# Designing a minibinder against an X8 domain-containing protein

The target is an X8 domain-containing protein from Pentapetalae.

Target sequence: MICPIHKPLISLLLLNLCFQASGQYMEWCIADEQTPDEDLERAMEWACGNGADCSKIQLNHPCYLPNTLKDHASYSFNSYYQRFKNKGGSCYFNSAAIITDLDPSHGSCKFEFIP

Starting binder: MTEPKSPEDLQAMQDRYRAAELAAAESGQPPPLDADGEGFFAYLERNPEDAERFLRYLIRELERRLRR

A model of the two together, with the target as the first chain:
């Protein structure tokens, strides 16, 4: 029998997947402050097209202000992450995002959290 | 043939793989040989630059989980 996990890189990645965590932590997925705007915009557009609720960052909606790309991307990334984290969704975004355990909600803008 | 994948494609490929693994675990069945549908890890084997970037993401995730 030939074992398919003889390759070192694949073995490490598969081992990491064995430590999958359910929603044991209160975590949010937000934009990394160091991510260039063009990368944030591409990642946000993808999230909005793939099931994130981007209505909340529109004009006259609770998460429009502050009107910055980083704040709008953060909301969008987290909306995607919370809705899909138990269905495969991740906070990867090609490293445009980071996980935080500090609730990023502010003013009238409540970031989603789904256990 | 291994053409470069966009950042958006890599996100979708990785999330599809995770979805297949979660579904296999939930059903109690072993995952299929090509659970990721497009061979995400096979792509990484052929594309070391993308594999290194993904590995750095995984290491960061592991470090965060170990602090808890």
């Amino acid at each position: 029998m030939i074992c398919p996990i003889h390759k070192p890189l694949i073995s490490l990645l598969l081992l990491n997947l064995c430590f999958q965590a359910s929603g044991q932590y209160m975590e949010w997925c937000i934009a990394d402050e160091q991510t260039p705007d063009e990368d944030l915009e591409r990642a946000m557009e993808w999230a909005c097209g793939n099931g994130a609720d981007c209505s909340k960052i529109q004009l006259n909606h609770p998460c429009y202000l502050p009107n910055t790309l980083k704040d709008h991307a953060s909301y969008s990334f987290n909306s995607y992450y919370q809705r899909f984290k138990n269905k495969g969704g991740s906070c990867y975004f090609n490293s445009a995002a980071i996980i935080t355990d500090l609730d990023p909600s502010h003013g009238s803008c409540k970031f989603e959290f789904i256990p | 043939m291994t053409e470069p994948k966009s950042p958006e494609d890599l996100q979708a490929m990785q999330d599809r793989y995770r979805a297949a693994e979660l579904a296999a675990a939930e059903s109690g069945q072993p995952p299929p040989l090509d659970a990721d549908g497009e061979g995400f890890f096979a792509y990484l084997e052929r594309n070391p630059e993308d594999a290194e970037r993904f590995l750095r993401y995984l290491i960061r995730e592991l470090e965060r989980r170990l602090r808890r």

Every structure and binding effect described here is a computed prediction, not a measurement.

## The contact faces of helices 1 and 3

The first variant is F54->Y + R64->K + R68->V. In the starting binder, F54 rests against target L13 and Y92, R64 forms a salt bridge with target E27 and touches I99, and R68 lies on target Y25. The variant is a poorer predicted binder, so the starting design remains the current lead. No reliable bound arrangement emerges. Shortening the arginines may cost their contacts, but the changes cannot be separated.

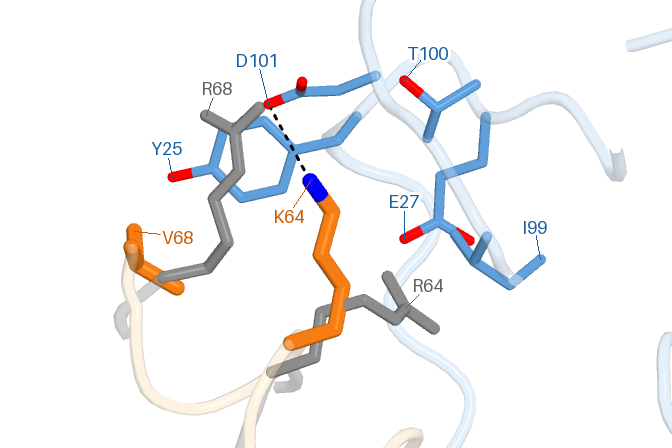
R64->K and R68->V near target Y25, E27 and I99, with old side chains gray, new ones orange and target residues blue. In every panel, a dashed line is a polar contact in that particular model; only those that persist from model to model count as bonds in the text.

Q14->I + R18->H + E21->L alters helix 1, where Q14 hydrogen-bonds to target S90, R18 bonds to the backbone of target G88 and G89, and E21 grazes target Q20. Computed binding goes up sharply, and this becomes the current lead. I14 and binder L10 now meet target Y92, which binder F54 leaves. L21 sits against target L14, and H18 keeps the G88 bond. Burying more nonpolar surface plausibly explains the gain, though no single change can claim it.

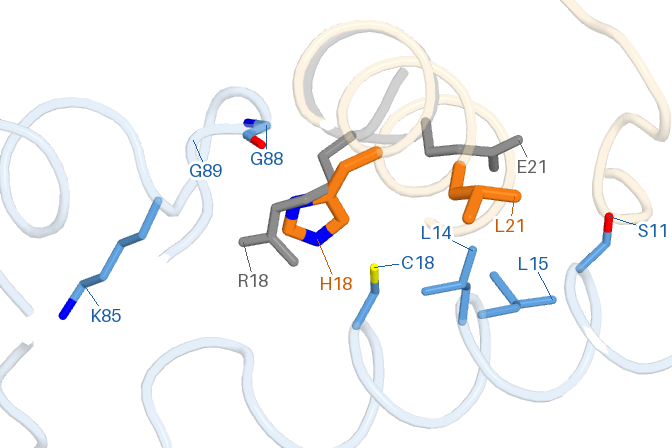
R18->H and E21->L with target L14, G88 and G89.

Next comes E8->R + Q11->F + H18->R. E8 pairs with target R42, Q11 nestles among target W46, Y92 and F93 while hydrogen-bonding to S90 and the F93 backbone, and H18 bonds to target G88. The predicted effect is strongly negative, and the binder cannot be placed with confidence. R8 would probably repel target R42, and phenylalanine cannot supply glutamine's hydrogen bonds.

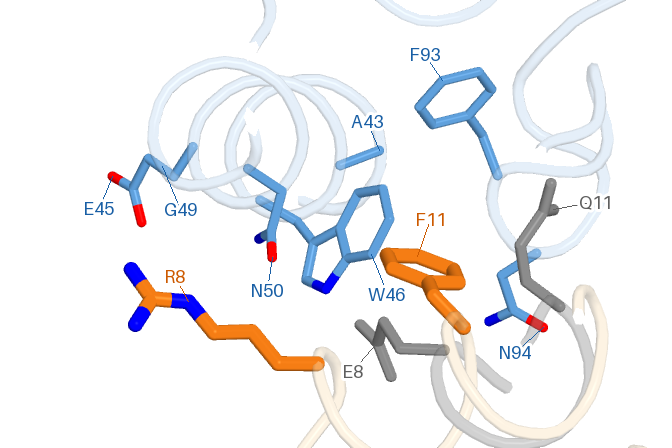
Q11->F and E8->R beside target W46, F93 and N94.

R65->K replaces a helix 3 arginine that touches target A21 in the current lead. Computed binding is essentially unchanged, and R65 stays. The lysine lies against target L17 and Q20 instead, suggesting that either long, positive side chain suits this spot.

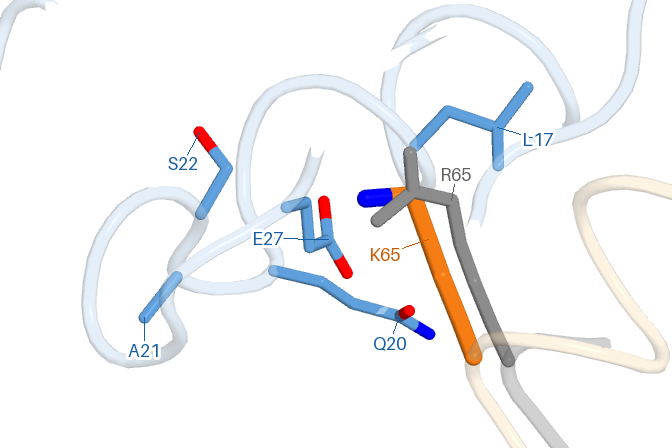
R65->K among target L17, Q20 and A21.

D15->R reverses a charge on helix 1. The aspartate hydrogen-bonds to target Y80 and to the side chain and backbone of S90, while lying against G88 and G89. The change is predicted to destabilize the complex greatly, leaving no trustworthy binding geometry. A short carboxylate can accept bonds from hydroxyls and a backbone amide, whereas arginine is a donor and probably too long.

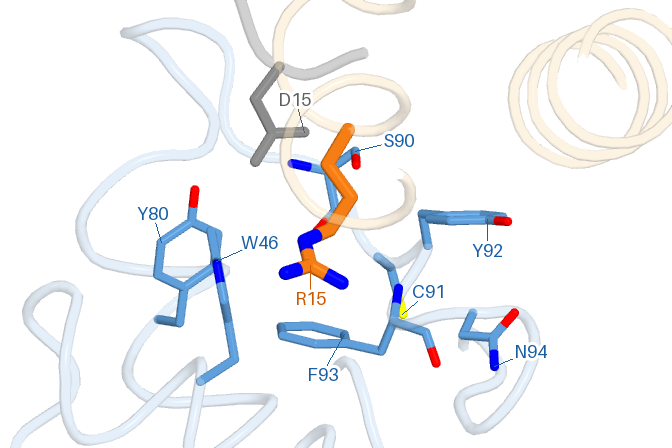
D15->R, overlaid on the earlier design's pose, near target W46, Y80 and S90.

D50->H + F54->Y + L58->I changes helix 3 residues that have no consistent target contact in the current lead. The result is a better predicted binder and is carried forward. I58 meets target L14, H50 brushes target Y92 and N94, and Y54 skims target L14 and Y92. Binder R53 gains contact with target Y92 and a hydrogen bond to N94, and binder Y57 reaches target S90, although H18 loses its bond to target G88. The benefit may come from the whole helix seating better.

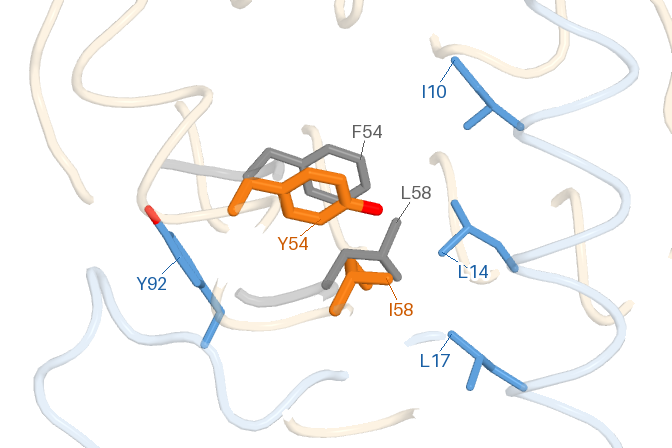
L58->I and F54->Y with target I10, L14, L17 and Y92.

## Helix 2 and the middle of helix 1

In I14->Q + F41->E + H50->E, the outgoing I14 touches target Y92, F41 on helix 2 covers target K7 and I10, and H50 lightly contacts target Y92 and N94. Computed binding goes down steeply. Q14 still reaches Y92, but E41 only grazes K7 and E50 has no steady partner. The contacts just gained by binder R53 and Y57 also vanish. Swapping nonpolar surface for polar groups is a likely cause.

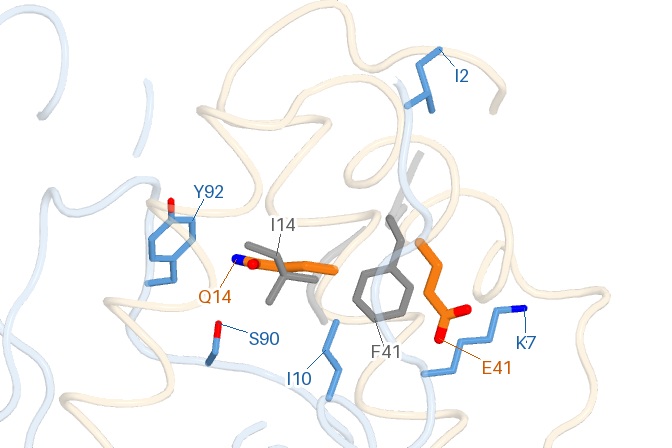
F41->E and I14->Q near target K7, I10 and Y92.

P7->L + Q11->Y + D15->R involves the proline resting on target N94, the glutamine bonded to target S90 and F93, and the aspartate bonded to target Y80 and S90. This variant is predicted to bind far more weakly, with no dependable pose. D15->R was already very damaging alone, so this says little about the other two changes.

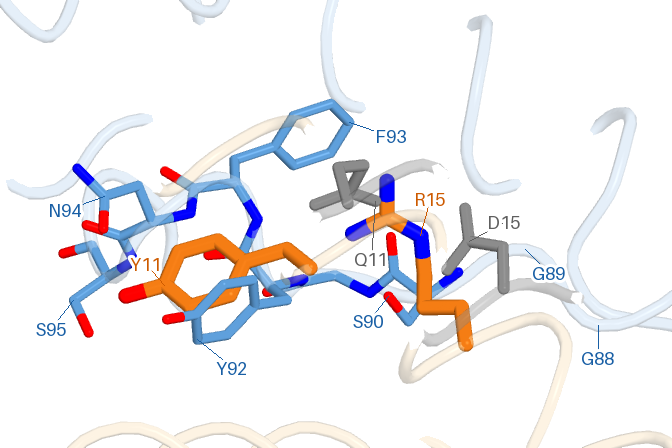
Q11->Y and D15->R, overlaid on the earlier design's pose, along target G88 to S95.

F40->M swaps a helix 2 residue that makes no lasting contact with the target. The predicted effect is neutral, and the change is not kept. M40 finds no partner either, which probably explains the tolerance. Binder E38 gains a salt bridge to target K7 and binder R53 settles against target N94, without evident benefit.

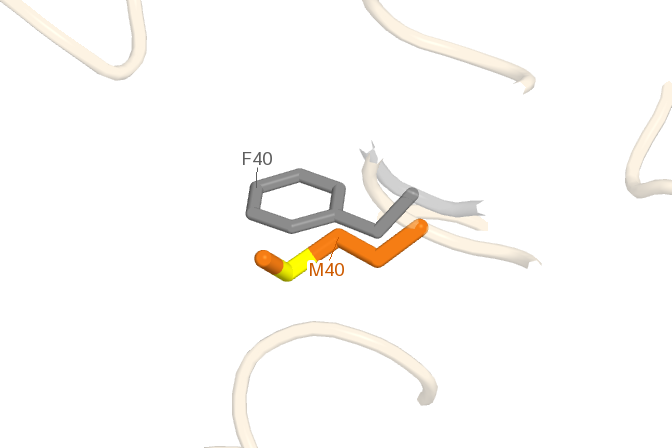
F40->M, with no target residue close enough to draw.

D15->I + L22->E + A25->I runs along helix 1. D15 bonds to target Y80 and S90, L22 lies against target C18, N86 and K87, and A25 touches target F19. The combination is a much poorer predicted binder, and its placement is uncertain. Isoleucine cannot reproduce the aspartate's hydrogen bonds, though a charge at 22 or extra bulk at 25 could also contribute.

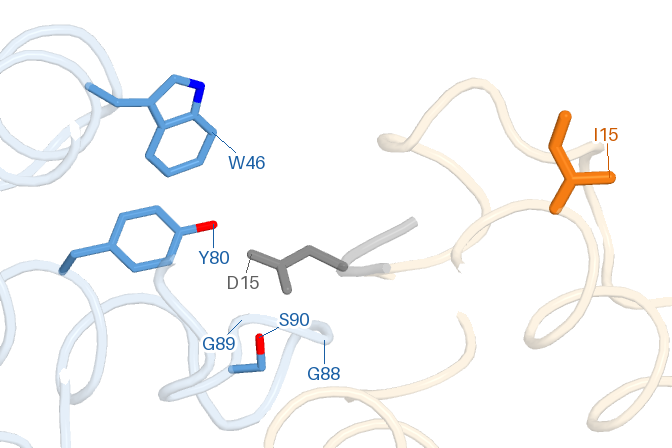
D15->I, overlaid on the earlier design's pose, beside target Y80, G89 and S90.

D15->M + A19->R + Y54->Q replaces the same aspartate along with two marginal contacts, A19 near target K87 and G88, and Y54 near target L14 and Y92. The set is predicted to destabilize the complex severely, and no clear docking emerges. Methionine is flexible but lacks a carboxylate, so lost bonds to target Y80 and S90 are again a reasonable suspect.

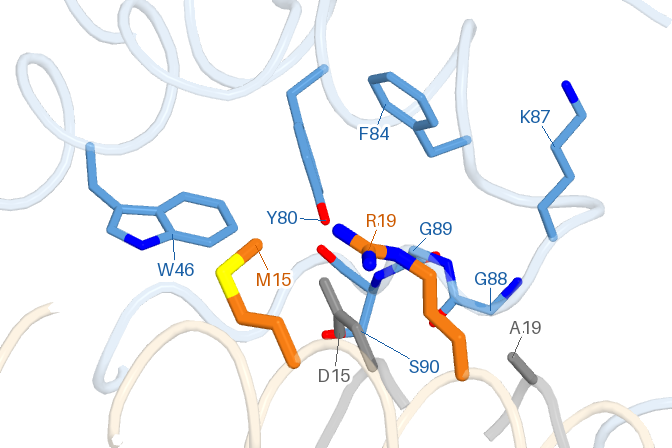
D15->M and A19->R, overlaid on the earlier design's pose, near target Y80, K87 and S90.

With I14->Y + A19->Q + F41->L, the contacts at stake are I14 on target Y92, A19 faintly on target K87 and G88, and F41 on target K7 and I10. Computed binding drops a long way. The binder shifts, putting Y14 on target S90 and Y92, Q19 on G88 and L41 on L9. Binder Y17 loses its hydrogen bond to target S11, and binder L22 and R53 leave target N86 and Y92, respectively. The larger ring at 14 may crowd the interface.

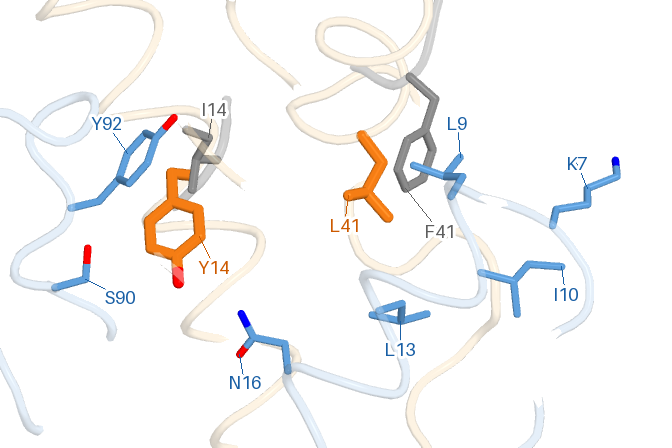
I14->Y and F41->L with target L9, I10, S90 and Y92.

Q11->Y alone replaces the glutamine tucked among target W46, Y92 and F93 and bonded to S90 and the F93 backbone. The predicted effect is large and negative, with no convincing bound structure. Despite its aromatic surroundings, this site apparently needs a slim amide that can both donate and accept backbone hydrogen bonds.

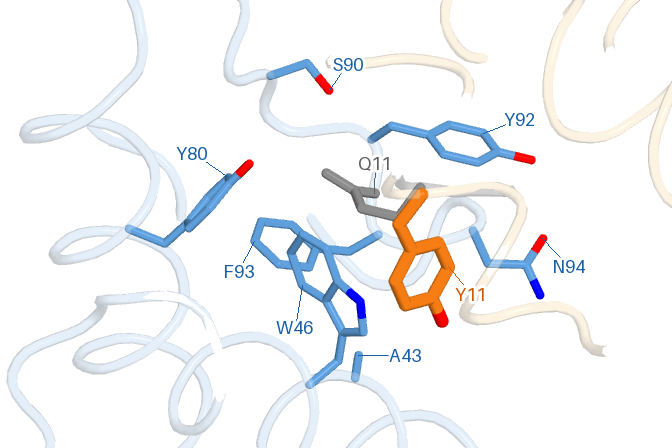
Q11->Y among target W46, S90, Y92 and F93.

In H18->T + L21->I + P31->L, H18 starts against target G88, L21 against target S11 and L14, and the loop residue P31 without a regular partner. The variant is predicted to bind much more weakly. Its position on the target is unresolved, so contacts offer no explanation. Threonine and isoleucine both branch close to the backbone, which might unsettle helix 1.

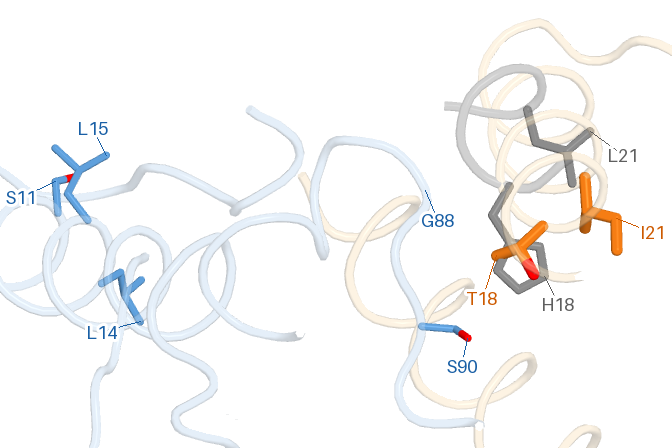
H18->T and L21->I near target S11, L14 and G88.

F41->L now appears by itself, removing the ring that covers target K7 and I10. Computed binding stays about level, and F41 is retained. L41 only grazes target L9, the binder shifts, and its Y17 loses the bond to target S11. New contacts may compensate: binder L21 with target L13, I58 with target L12, and R65 in a salt bridge with target E27. The earlier loss with I14->Y + A19->Q + F41->L therefore probably depends on the helix 1 changes.

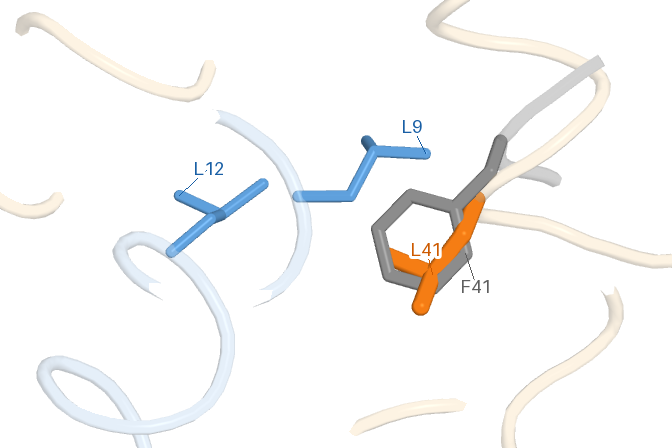
F41->L near target L9 and L12, with the old binder overlaid on the new pose.

D15->Y + P31->T + E45->Y changes the aspartate bonded to target Y80 and S90, a proline with no steady contact, and a glutamate that brushes target I2. This is a far poorer predicted binder. Y15 lies against target F84, K87, G88 and G89 but makes none of the aspartate's hydrogen bonds, and neither T31 nor Y45 engages the target consistently. Binder Q11 and Y17 lose bonds to target S90 and S11, respectively, and binder E61 approaches the like-charged target E27. Packing at 15 seems a poor substitute for the polar network.

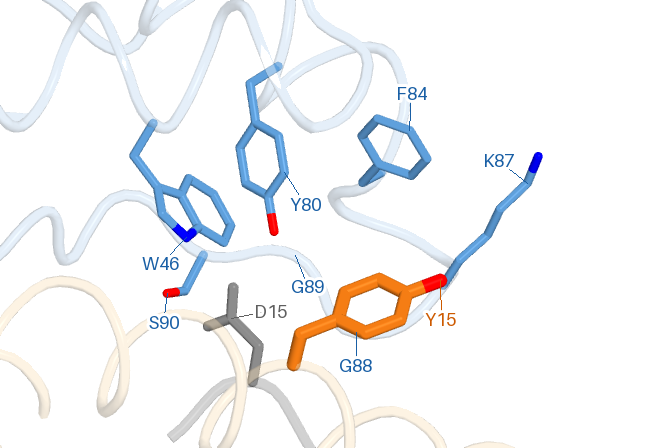
D15->Y beside target Y80, F84, K87 and S90.

## Helix 3 and the loop after helix 1

Y57->D replaces a helix 3 tyrosine that lies across target S90, C91 and Y92 and hydrogen-bonds to the C91 backbone. Computed binding goes down heavily. D57 scarcely reaches Y92 and the binder moves, costing Q11 its packing against target F93 and Y17 its bond to target S11. Aspartate is probably too short to replace either the ring or its hydroxyl.

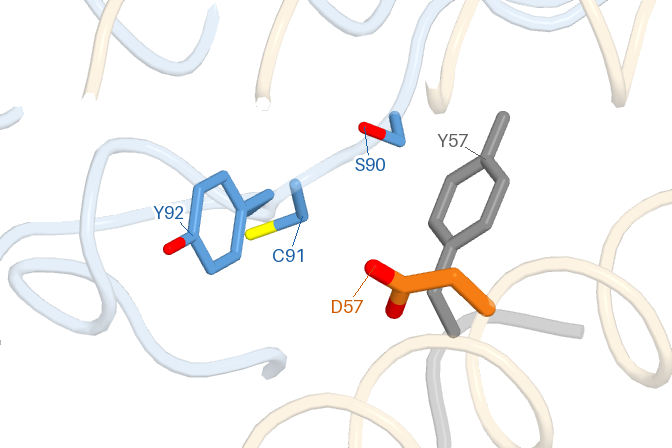
Y57->D at target S90, C91 and Y92, with the old binder overlaid on the new pose.

L33->Y alters a loop leucine in faint contact with target P8. It is predicted to stabilize the complex and joins the current lead. Y33 spreads over target P4, K7 and P8, while binder Y17, L21 and P31 gain packing against target S11, F19 and L15, respectively. Aromatic rings sit well against prolines and the hydrocarbon part of lysine, which likely helps seat this loop.

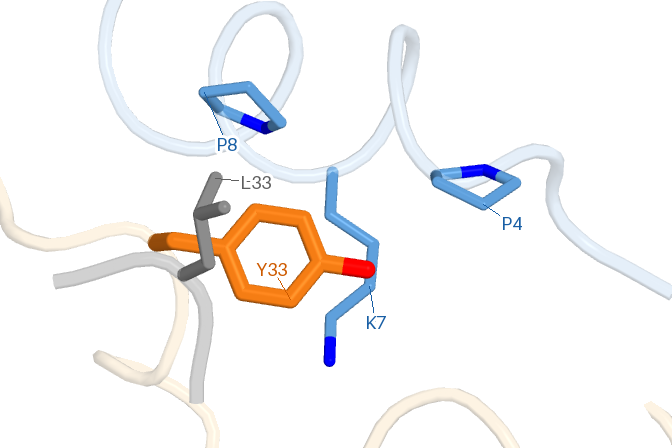
L33->Y with target P4, K7 and P8.

## The whole interface

The best design overall carries Q14->I + R18->H + E21->L + L33->Y + D50->H + F54->Y + L58->I. It is predicted to bind far more tightly than the start, with a confidently modelled interface.

Final binder: MTEPKSPEDLQAMIDRYHAALLAAAESGQPPPYDADGEGFFAYLERNPEHAERYLRYIIRELERRLRR

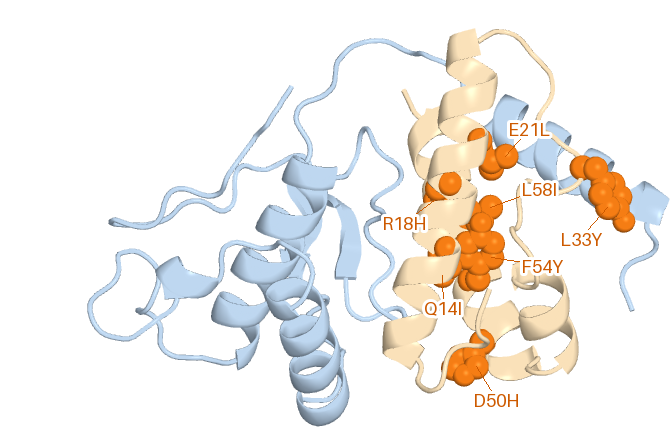
The final complex, with the target pale blue, the binder pale orange and side chains that differ from the start as orange spheres.

The predictions favor a precise grip on the target loop from G88 to N94. Single changes support three binder positions most directly: a slim amide at Q11, a short hydrogen-bond acceptor at D15 facing target Y80 and S90, and a hydroxyl-bearing ring at Y57 along target S90 to Y92.

Around that core, they favor nonpolar packing, with Y33 against target P4, K7 and P8, I14 against target Y92, and L21 against target L14. Only Y33 has its benefit isolated, while I14, H18 and L21 are supported as a group, as are H50, Y54 and I58. The salt bridges from binder E8 to target R42 and from binder R64 and R68 to target E27 look worth keeping, although that evidence also comes from combined changes. Positions 40, 41 and 65 tolerate the conservative swaps tried.

The predictions argue against replacing D15 with a positive, nonpolar or aromatic residue, putting a ring at 11, or shortening Y57 to an acid. More tentatively, they disfavor a bulky ring at 14, a negative charge at 41, and side chains branched near the backbone at 18 and 21.